# Reshaping a nanobody against a Klebsiella lipoprotein

A proline with its backbone open to hydrogen bonding marks the site studied here, at the end of a strand near the C-terminus of a Klebsiella membrane lipoprotein lipid attachment site-containing protein. The binder was a 125-residue nanobody. All structures and changes in binding came from computation, and none was measured.

Target sequence: MKKLFVLILSVLALSACKGEPSLSVKQGMYCTDYKTSRVDTTDGYSLDDASNDKVTYKNDQGFTVVIERYTNSKGTYSGVITTPSNVTKVECGPTPY

Starting nanobody: QVQLVESGGGVVQPGRSLRLSCAASGSISNIIFMGWYRQAPGKQRELVASINIGDGTTNYADSVKGRFTISRDNSKNTMYLQMNSLKPEDTAVYYCYAFASYRVSGGPVGFARYWGQGTQVTVSS

Here is the predicted structure of the unmutated complex.
């Protein structure tokens, strides 16, 4: 095989390996910075927006949590909590309930 | 799974001390932090104190700062709450809790909270 043909196949194979998001928008999640920031998306949060890559939940105080829908290298879902005064990087994972 | 068992509750006079213990067993290597909540009759459960297992950082409710001390025995899977200068308003059921990670084989990392059954603390003259 010529090098160009092998390179094209490798690029297509990598693109084709990205499947459906592993995080359903219905999955209850805990989010933490391993210190004080803790969000439970089933408690006072509702779905605000979703794409293939991210889901956003919002509460009645205008706080948001944006969660990536594919796992990171730690096996968690990376997320960001935004309040009027703060932006906090978090790790999210499914609840066992 | 994590199991938590509290002990050390009782009835004491104001100004006296109690020491609560919480023994953890099961899948304890995944515990991130432990702590104490309390619930008085007709009130919501509130955080009293917590300790991060990795770095030892503690956190306290304002109502107990300077009176209560959370600690952990490094050689045992036991956490303590030393409660000094007890007041009638400290009367509650005290719950040990743990926040832990878990993983189902082939799945993502999840998080869970675990609760003990509670131990009664009553402060009255």
């Amino acid at each position: 095989m010529k090098k160009l043909f092998v390179l094209i196949l490798s690029v297509l194979a990598l693109s084709a390996c990205k499947g459906e998001p592993s995080l359903s928008v219905k999955q209850g999640m805990y989010c933490t910075d391993y210190k004080t920031s803790r969000v439970d998306t089933t408690d006072g949060y509702s779905l605000d927006d979703a794409s293939n890559d991210k889901v956003t939940y919002k509460n009645d105080q205008g706080f948001t949590v944006v969660i990536e829908r594919y796992t990171n290298s730690k096996g968690t879902y990376s997320g960001v909590i935004t309040t009027p005064s703060n932006v906090t990087k978090v790790e999210c994972g499914p609840t066992p309930y | 799974q994590v199991q938590l068992v509290e002990s050390g509750g009782g009835v004491v006079q104001p100004g006296r001390s109690l020491r609560l213990s919480c023994a953890a067993s099961g899948s304890i290597s995944n515990i991130i932090f432990m702590g104490w909540y309390r619930q008085a009759p007709g009130k919501q459960r509130e955080l009293v104190a917590s300790i991060n297992i990795g770095d030892g950082t503690t956190n306290y409710a304002d109502s107990v700062k300077g009176r209560f001390t959370i600690s952990r025995d490094n050689s045992k899977n036991t956490m303590y709450l030393q409660m000094n200068s007890l007041k009638p308003e400290d009367t509650a059921v005290y719950y040990c809790y743990a926040f832990a990670s878990y993983r189902v084989s082939g799945g993502p990392v999840g998080f869970a909270r675990y609760w003990g059954q509670g131990t009664q603390v009553t402060v009255s003259s």

Numbering runs sequentially along each chain, without an antibody scheme. The starting design held that proline, target P94, through its CDR3 loop: binder Y102 and F111 hydrogen-bonded to its backbone, and binder P108 packed against it. Each mutant below carried two substitutions in the binder and was compared with the reference, the best design up to that point.

## 1. Positions 30 and 109

Changing N to S at position 30 and V to T at position 109 made predicted affinity far lower. Binder N30, in CDR1, had no steady contact, whereas V109 packed on target G75 and T76 and shared a backbone hydrogen bond with G75. Threonine keeps valine's shape but adds polarity, which may suit that spot poorly. No reliable pose emerged, and the reference stayed.

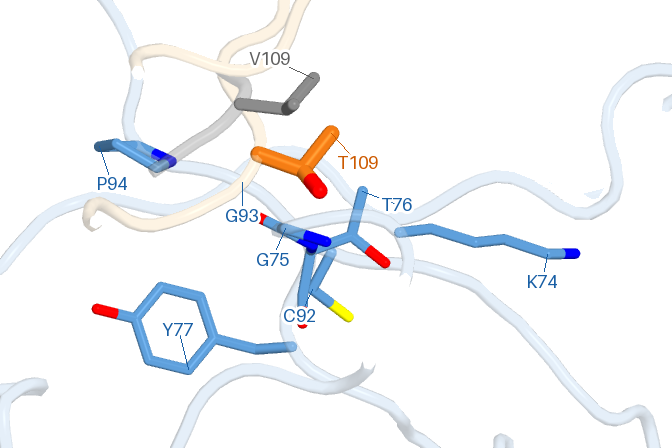
V to T at position 109, overlaid on the reference pose near target G75 and T76, with the old side chain gray, the new one orange and target residues blue. Each close-up shows one of several predicted models, with close polar atoms joined by dashes; the text goes by what most predictions agree on, which may be fewer bonds.

## 2. Positions 111 and 113

With F to S at position 111 and R to V at position 113, the mutant ranked far worse. Binder F111 had spread across target Y30, T32, Y34, C92 and G93, and R113 leaned on Y30. Serine could cover little of that surface, which may explain why no convincing complex formed.

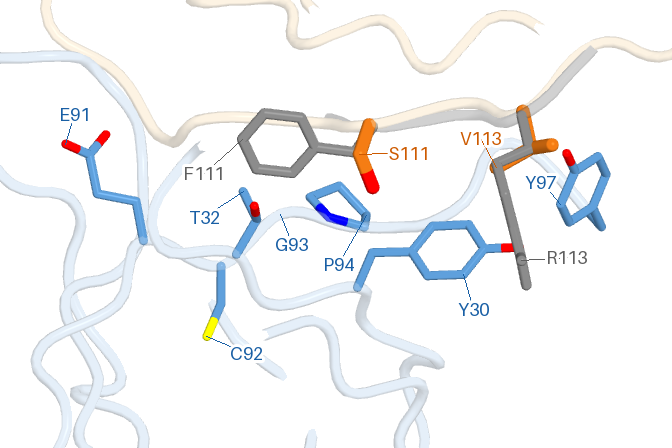
F to S at position 111 and R to V at position 113, overlaid near target Y30, C92 and G93.

## 3. Positions 32 and 52

I to K at position 32, paired with N to S at position 52, lowered predicted affinity sharply. Binder I32, in CDR1, had packed on target Y34, which N52 in CDR2 only grazed. A charged lysine may replace that hydrophobic contact badly, though the pose was too uncertain to tell.

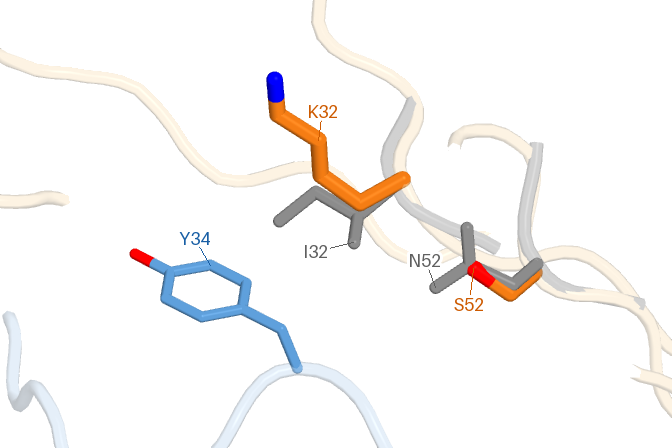
I to K at position 32 and N to S at position 52, overlaid beside target Y34.

## 4. Positions 102 and 108

The mutant with Y to H at position 102 and P to I at position 108 ranked far worse. Binder Y102 had bonded to the backbone of target P94 and T95 and packed on P96, while P108 rested on target Y77 and P94. Histidine may fall short of those bonds, and isoleucine may crowd its neighbours. No dependable pose was found.

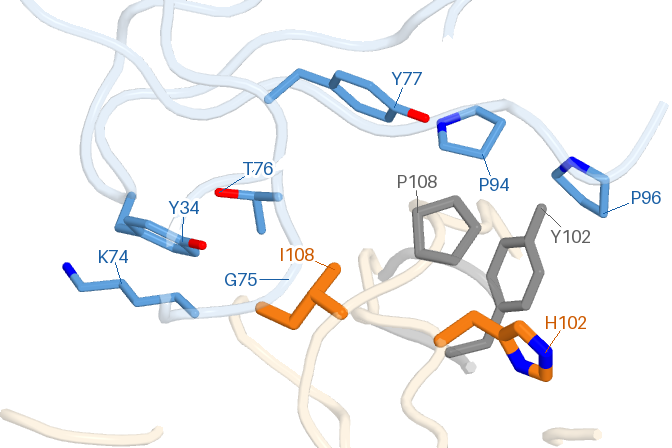
Y to H at position 102 and P to I at position 108, overlaid near target Y77, P94 and P96.

## 5. Positions 97 and 113

Y to A at position 97 and R to S at position 113 left predicted affinity about the same. Binder Y97 had only brushed target R38, and S113 still touched target Y30. Binder F99 lost its contact with target T32, and Y102 its bond to target T95. Neither large side chain appeared essential, but the reference was kept.

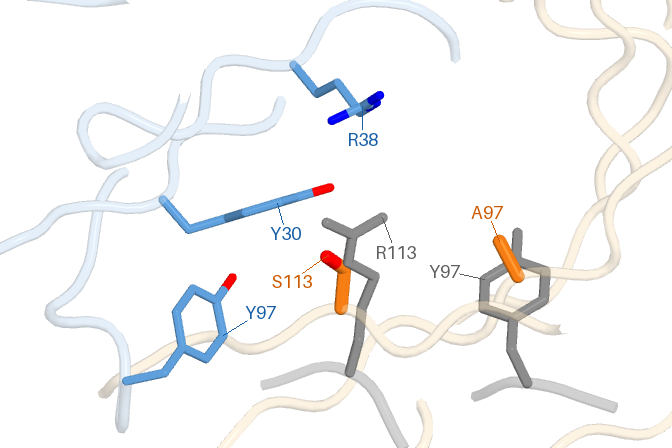
Y to A at position 97 and R to S at position 113, near target Y30 and R38.

## 6. Positions 97 and 102

Substituting Y to K at position 97 and Y to R at position 102 gave a far worse rank, with no trustworthy pose. Position 97 had just tolerated alanine, so suspicion fell on 102, where flexible arginine replaced a ring lying on target P96. The lysine could also have contributed.

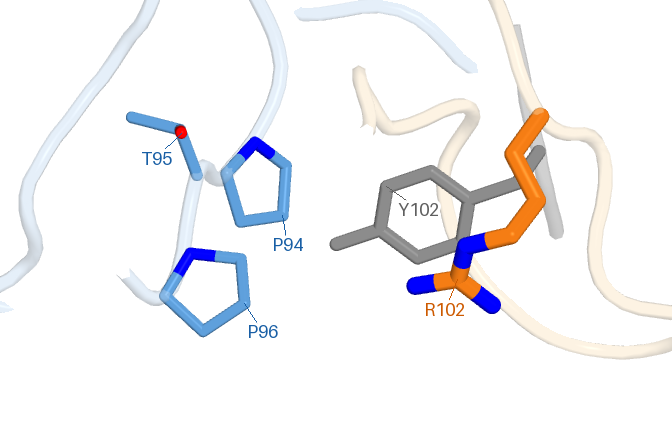
Y to R at position 102, beside target P94, T95 and P96.

## 7. Positions 111 and 112

Predicted affinity dropped steeply after F to W at position 111 and A to Y at position 112. Binder F111 had lain against the target strand at C92 and G93, and A112 against target P96. Both replacements were bulkier and perhaps too large, since the complex could not be placed with confidence.

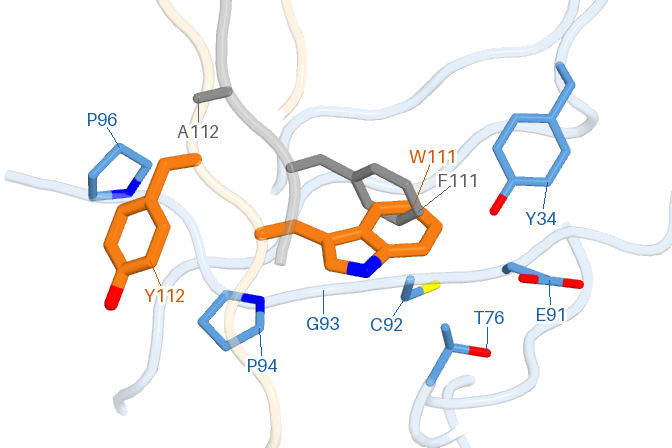
F to W at position 111 and A to Y at position 112, near target C92, G93 and P96.

## 8. Positions 102 and 109

Y to L at position 102 with V to F at position 109 ranked far worse. Leucine has no side-chain group to bond with the backbone of target P94 and T95. Phenylalanine may also have hindered the close approach to target G75, but no credible pose was available to separate these effects.

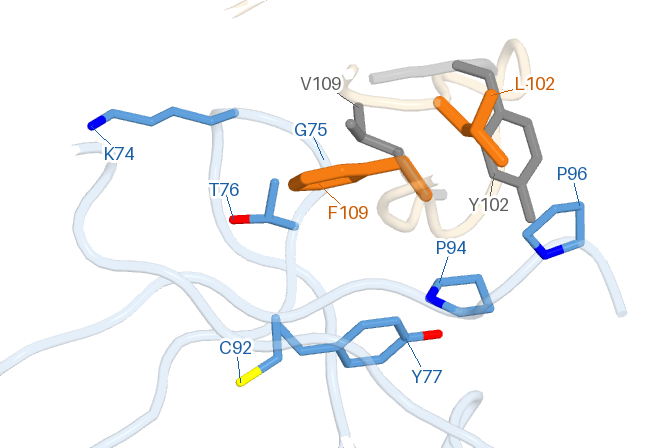
Y to L at position 102 and V to F at position 109, overlaid near target G75, T76 and P96.

## 9. Positions 102 and 108

Combining Y to Q at position 102 and P to W at position 108 made predicted affinity much lower and left the pose unresolved. Glutamine can donate hydrogen bonds but offers no ring to target P96. Tryptophan probably needed more room than proline had occupied beside target Y77.

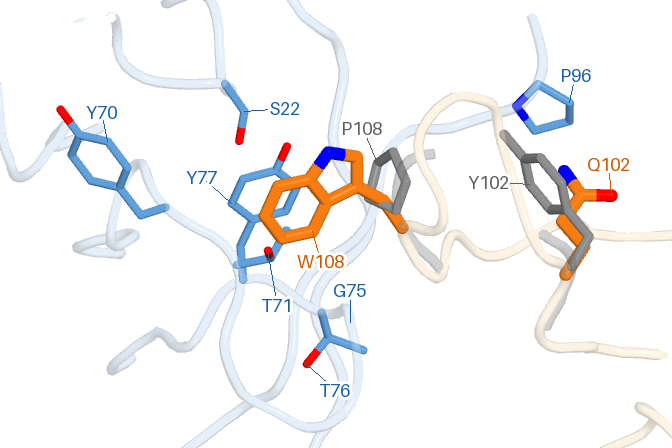
Y to Q at position 102 and P to W at position 108, overlaid near target Y77 and P96.

## 10. Positions 108 and 109

With P to A at position 108 and V to M at position 109, the mutant ranked far better. Binder A108 kept target Y77 but released P94. Binder M109 retained the backbone bond to target G75 and packing on T76, though it no longer packed on G75.

Elsewhere, binder F111 left target Y34, while binder F33 in CDR1 gained target T32, S37 and V39. Removing proline's constraint may have let the nanobody settle more broadly, although neither substitution was tested alone. Both were carried into the new reference.

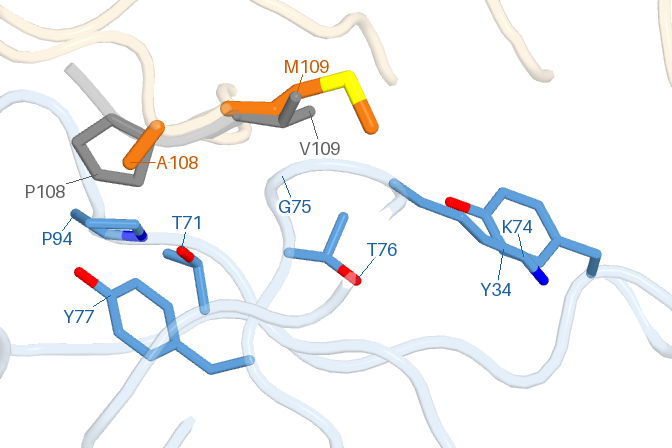
P to A at position 108 and V to M at position 109, beside target G75, T76 and Y77.

## 11. Positions 33 and 97

F to Y at position 33 and Y to N at position 97 produced far lower predicted affinity. Binder Y33 hydrogen-bonded to target T32 but kept packing only on Y34, while position 97 had no steady contact before or after. Binder N59 lost target T36, and F99 lost target V39. A new salt bridge from binder R113 to target D40 did not compensate, suggesting that the packing mattered more.

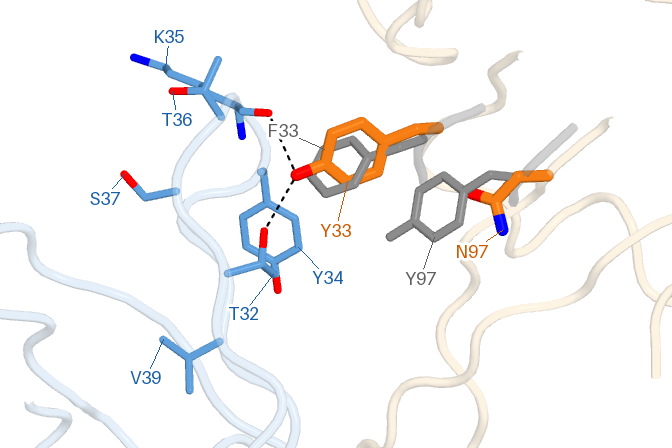
F to Y at position 33 and Y to N at position 97, with target T32, Y34, S37 and V39.

## 12. Positions 99 and 111

The pairing of F to L at position 99 and F to I at position 111 ranked far worse, without a reliable pose. Binder F99 had covered target Y30, T32 and V39, and F111 target Y30, C92 and G93. Both replacements were hydrophobic, so flat aromatic shape may have been what was missing.

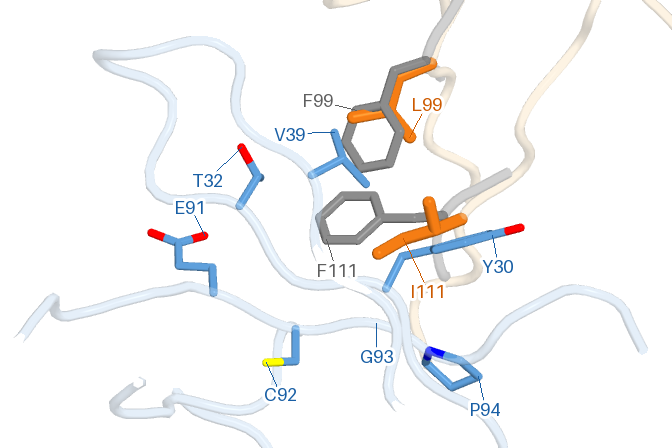
F to L at position 99 and F to I at position 111, overlaid near target Y30, V39 and G93.

## 13. Positions 102 and 111

After Y to F at position 102 and F to A at position 111, predicted affinity was far lower. The first removed the hydroxyl that presumably bonded to target P94 and T95, and the second removed the ring covering target C92 and G93. Either loss could explain the lack of a convincing pose.

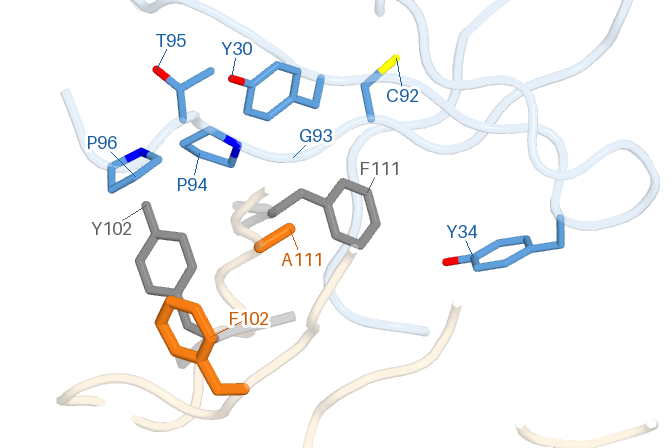
Y to F at position 102 and F to A at position 111, overlaid near target G93, P94 and T95.

## 14. Positions 102 and 111

Y to F at position 102, now with F to I at position 111, also ranked far worse. Isoleucine offered target C92 and G93 more bulk than alanine had, yet the pose remained uncertain. The missing hydroxyl at 102 was common to both mutants, so its cost could not be separated from that of the ring.

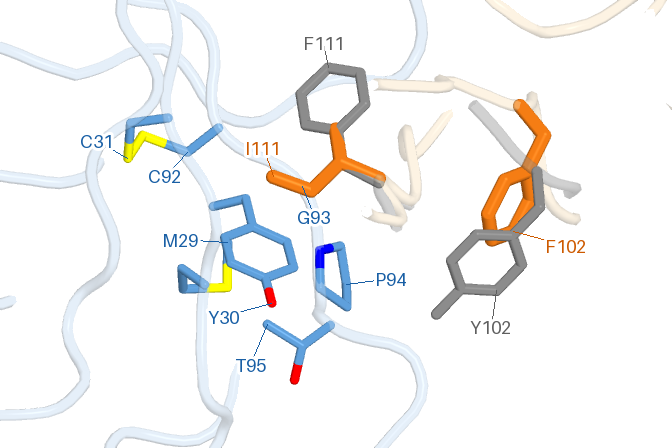
Y to F at position 102 and F to I at position 111, overlaid near target Y30, C92 and P94.

## 15. Positions 59 and 102

N to F at position 59 and Y to S at position 102 cut predicted affinity heavily. In CDR2, binder F59 still packed on target T36 but lacked asparagine's bonds to the backbone of K35 and T36. Binder S102 made no steady contact, probably being too short. Binder Y97 gained a bond to target S37 and R113 reached target V39, without making up the loss.

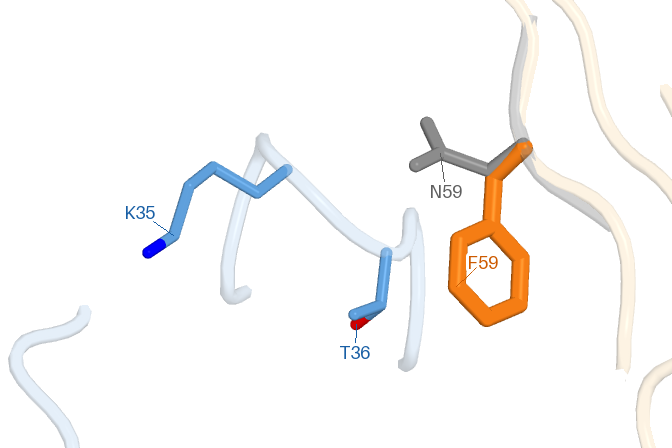
N to F at position 59, beside target K35 and T36, with the earlier binder overlaid on the new pose.

## 16. Positions 59 and 111

A far worse rank followed N to L at position 59 and F to Q at position 111. Leucine could not repeat the side-chain bonds to target K35 and T36, while glutamine brought a polar amide to the packing site on target Y30 and C92. Both mismatches were plausible causes, but no dependable pose emerged.

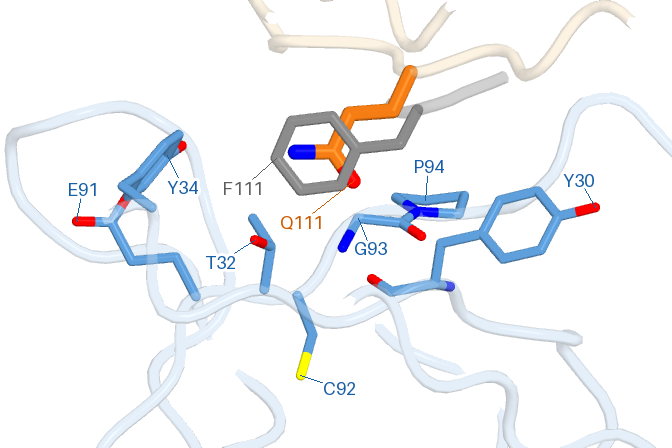
F to Q at position 111, overlaid near target Y30, C92 and G93.

## 17. Positions 108 and 109

With A to E at position 108 and M to T at position 109, predicted affinity was much lower. Binder E108 added a hydrogen bond to target Y77, and T109 kept methionine's contacts with target G75 and T76. However, the pose shifted: binder F111 regained target Y34, and F33 lost target T32, S37 and V39. The added bond apparently cost more elsewhere than it gave.

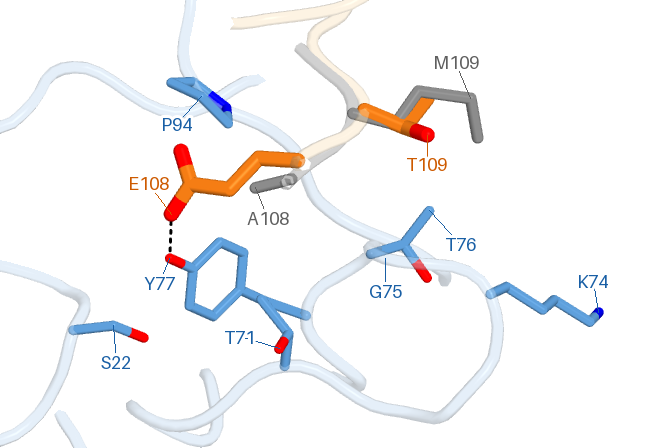
A to E at position 108 and M to T at position 109, beside target G75, T76 and Y77.

## 18. Positions 109 and 113

M to V at position 109, together with R to K at position 113, ranked better. Binder V109 recovered packing on target G75, and K113 touched target V39 as well as Y30. Binder N52 gained a bond to the backbone of target Y34, while F33 lost target T32.

This mutant became the reference. Its success without methionine suggested that A108 had driven the earlier gain, though K113 clouded that comparison.

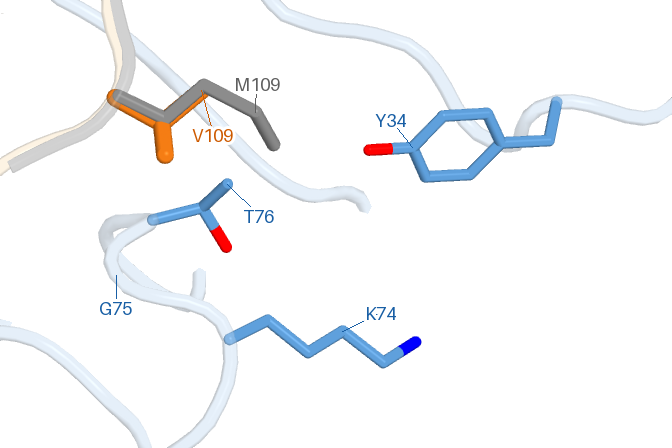
M to V at position 109, beside target K74, G75 and T76.

## 19. Positions 33 and 111

F to Q at position 33 and F to M at position 111 left predicted affinity far lower. Binder Q33 traded packing on target Y34, S37 and V39 for bonds to Y34 and R38. Binder M111 kept its backbone bond to target P94, lost T32 and reached T76 and E91. Despite further new contacts, binder S50 and N52 lost their bonds and F99 left target V39. The two rings had probably held this surface in register.

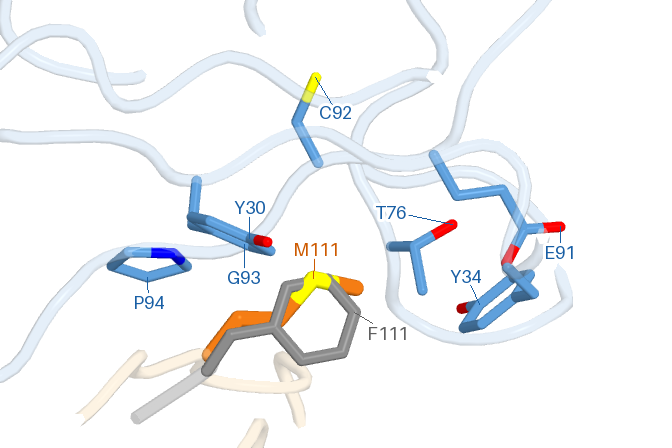
F to M at position 111, among target Y30, T76, E91 and C92.

## What the predictions favored

Mutant 18 was the best overall, ranking far better than the start with a confidently modelled interface. It differed only by P to A at position 108 and R to K at position 113.

Final nanobody: QVQLVESGGGVVQPGRSLRLSCAASGSISNIIFMGWYRQAPGKQRELVASINIGDGTTNYADSVKGRFTISRDNSKNTMYLQMNSLKPEDTAVYYCYAFASYRVSGGAVGFAKYWGQGTQVTVSS

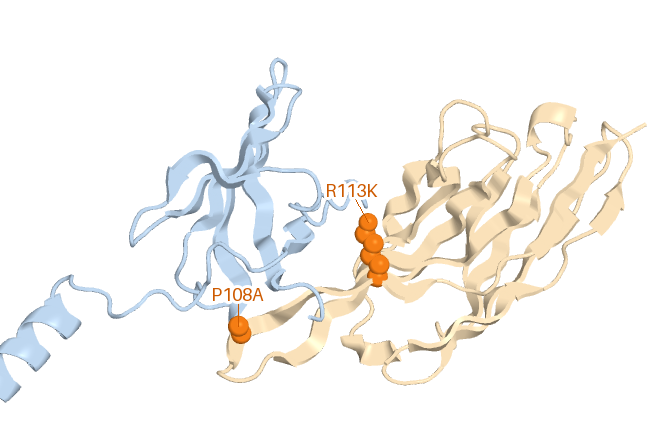
The final complex, with the target pale blue, the binder pale orange and the side chains changed from the start as orange spheres.

The predictions favored phenylalanines at binder positions 33, 99 and 111, covering target Y30, T32, Y34, V39, C92 and G93. They favored tyrosine at 102, which both packed on target P96 and bonded to the neighbouring backbone. Because substitutions came in pairs, these preferences remain inferences.

Around that core, the favored design had small alanines at 108 and 112, valine at 109 against target G75, and isoleucine at 32 against target Y34. Polar S50, N52 and N59 in CDR2 bonded to the target loop from Y34 to S37. Positions 97 and 113 seemed more forgiving, with lysine at 113 in the best design.

The predictions argued against replacing the four key aromatics, adding bulk or charge at 108, or placing hydrophobic residues at 59. Above all, they disfavored new hydrogen bonds that came at the expense of broad packing.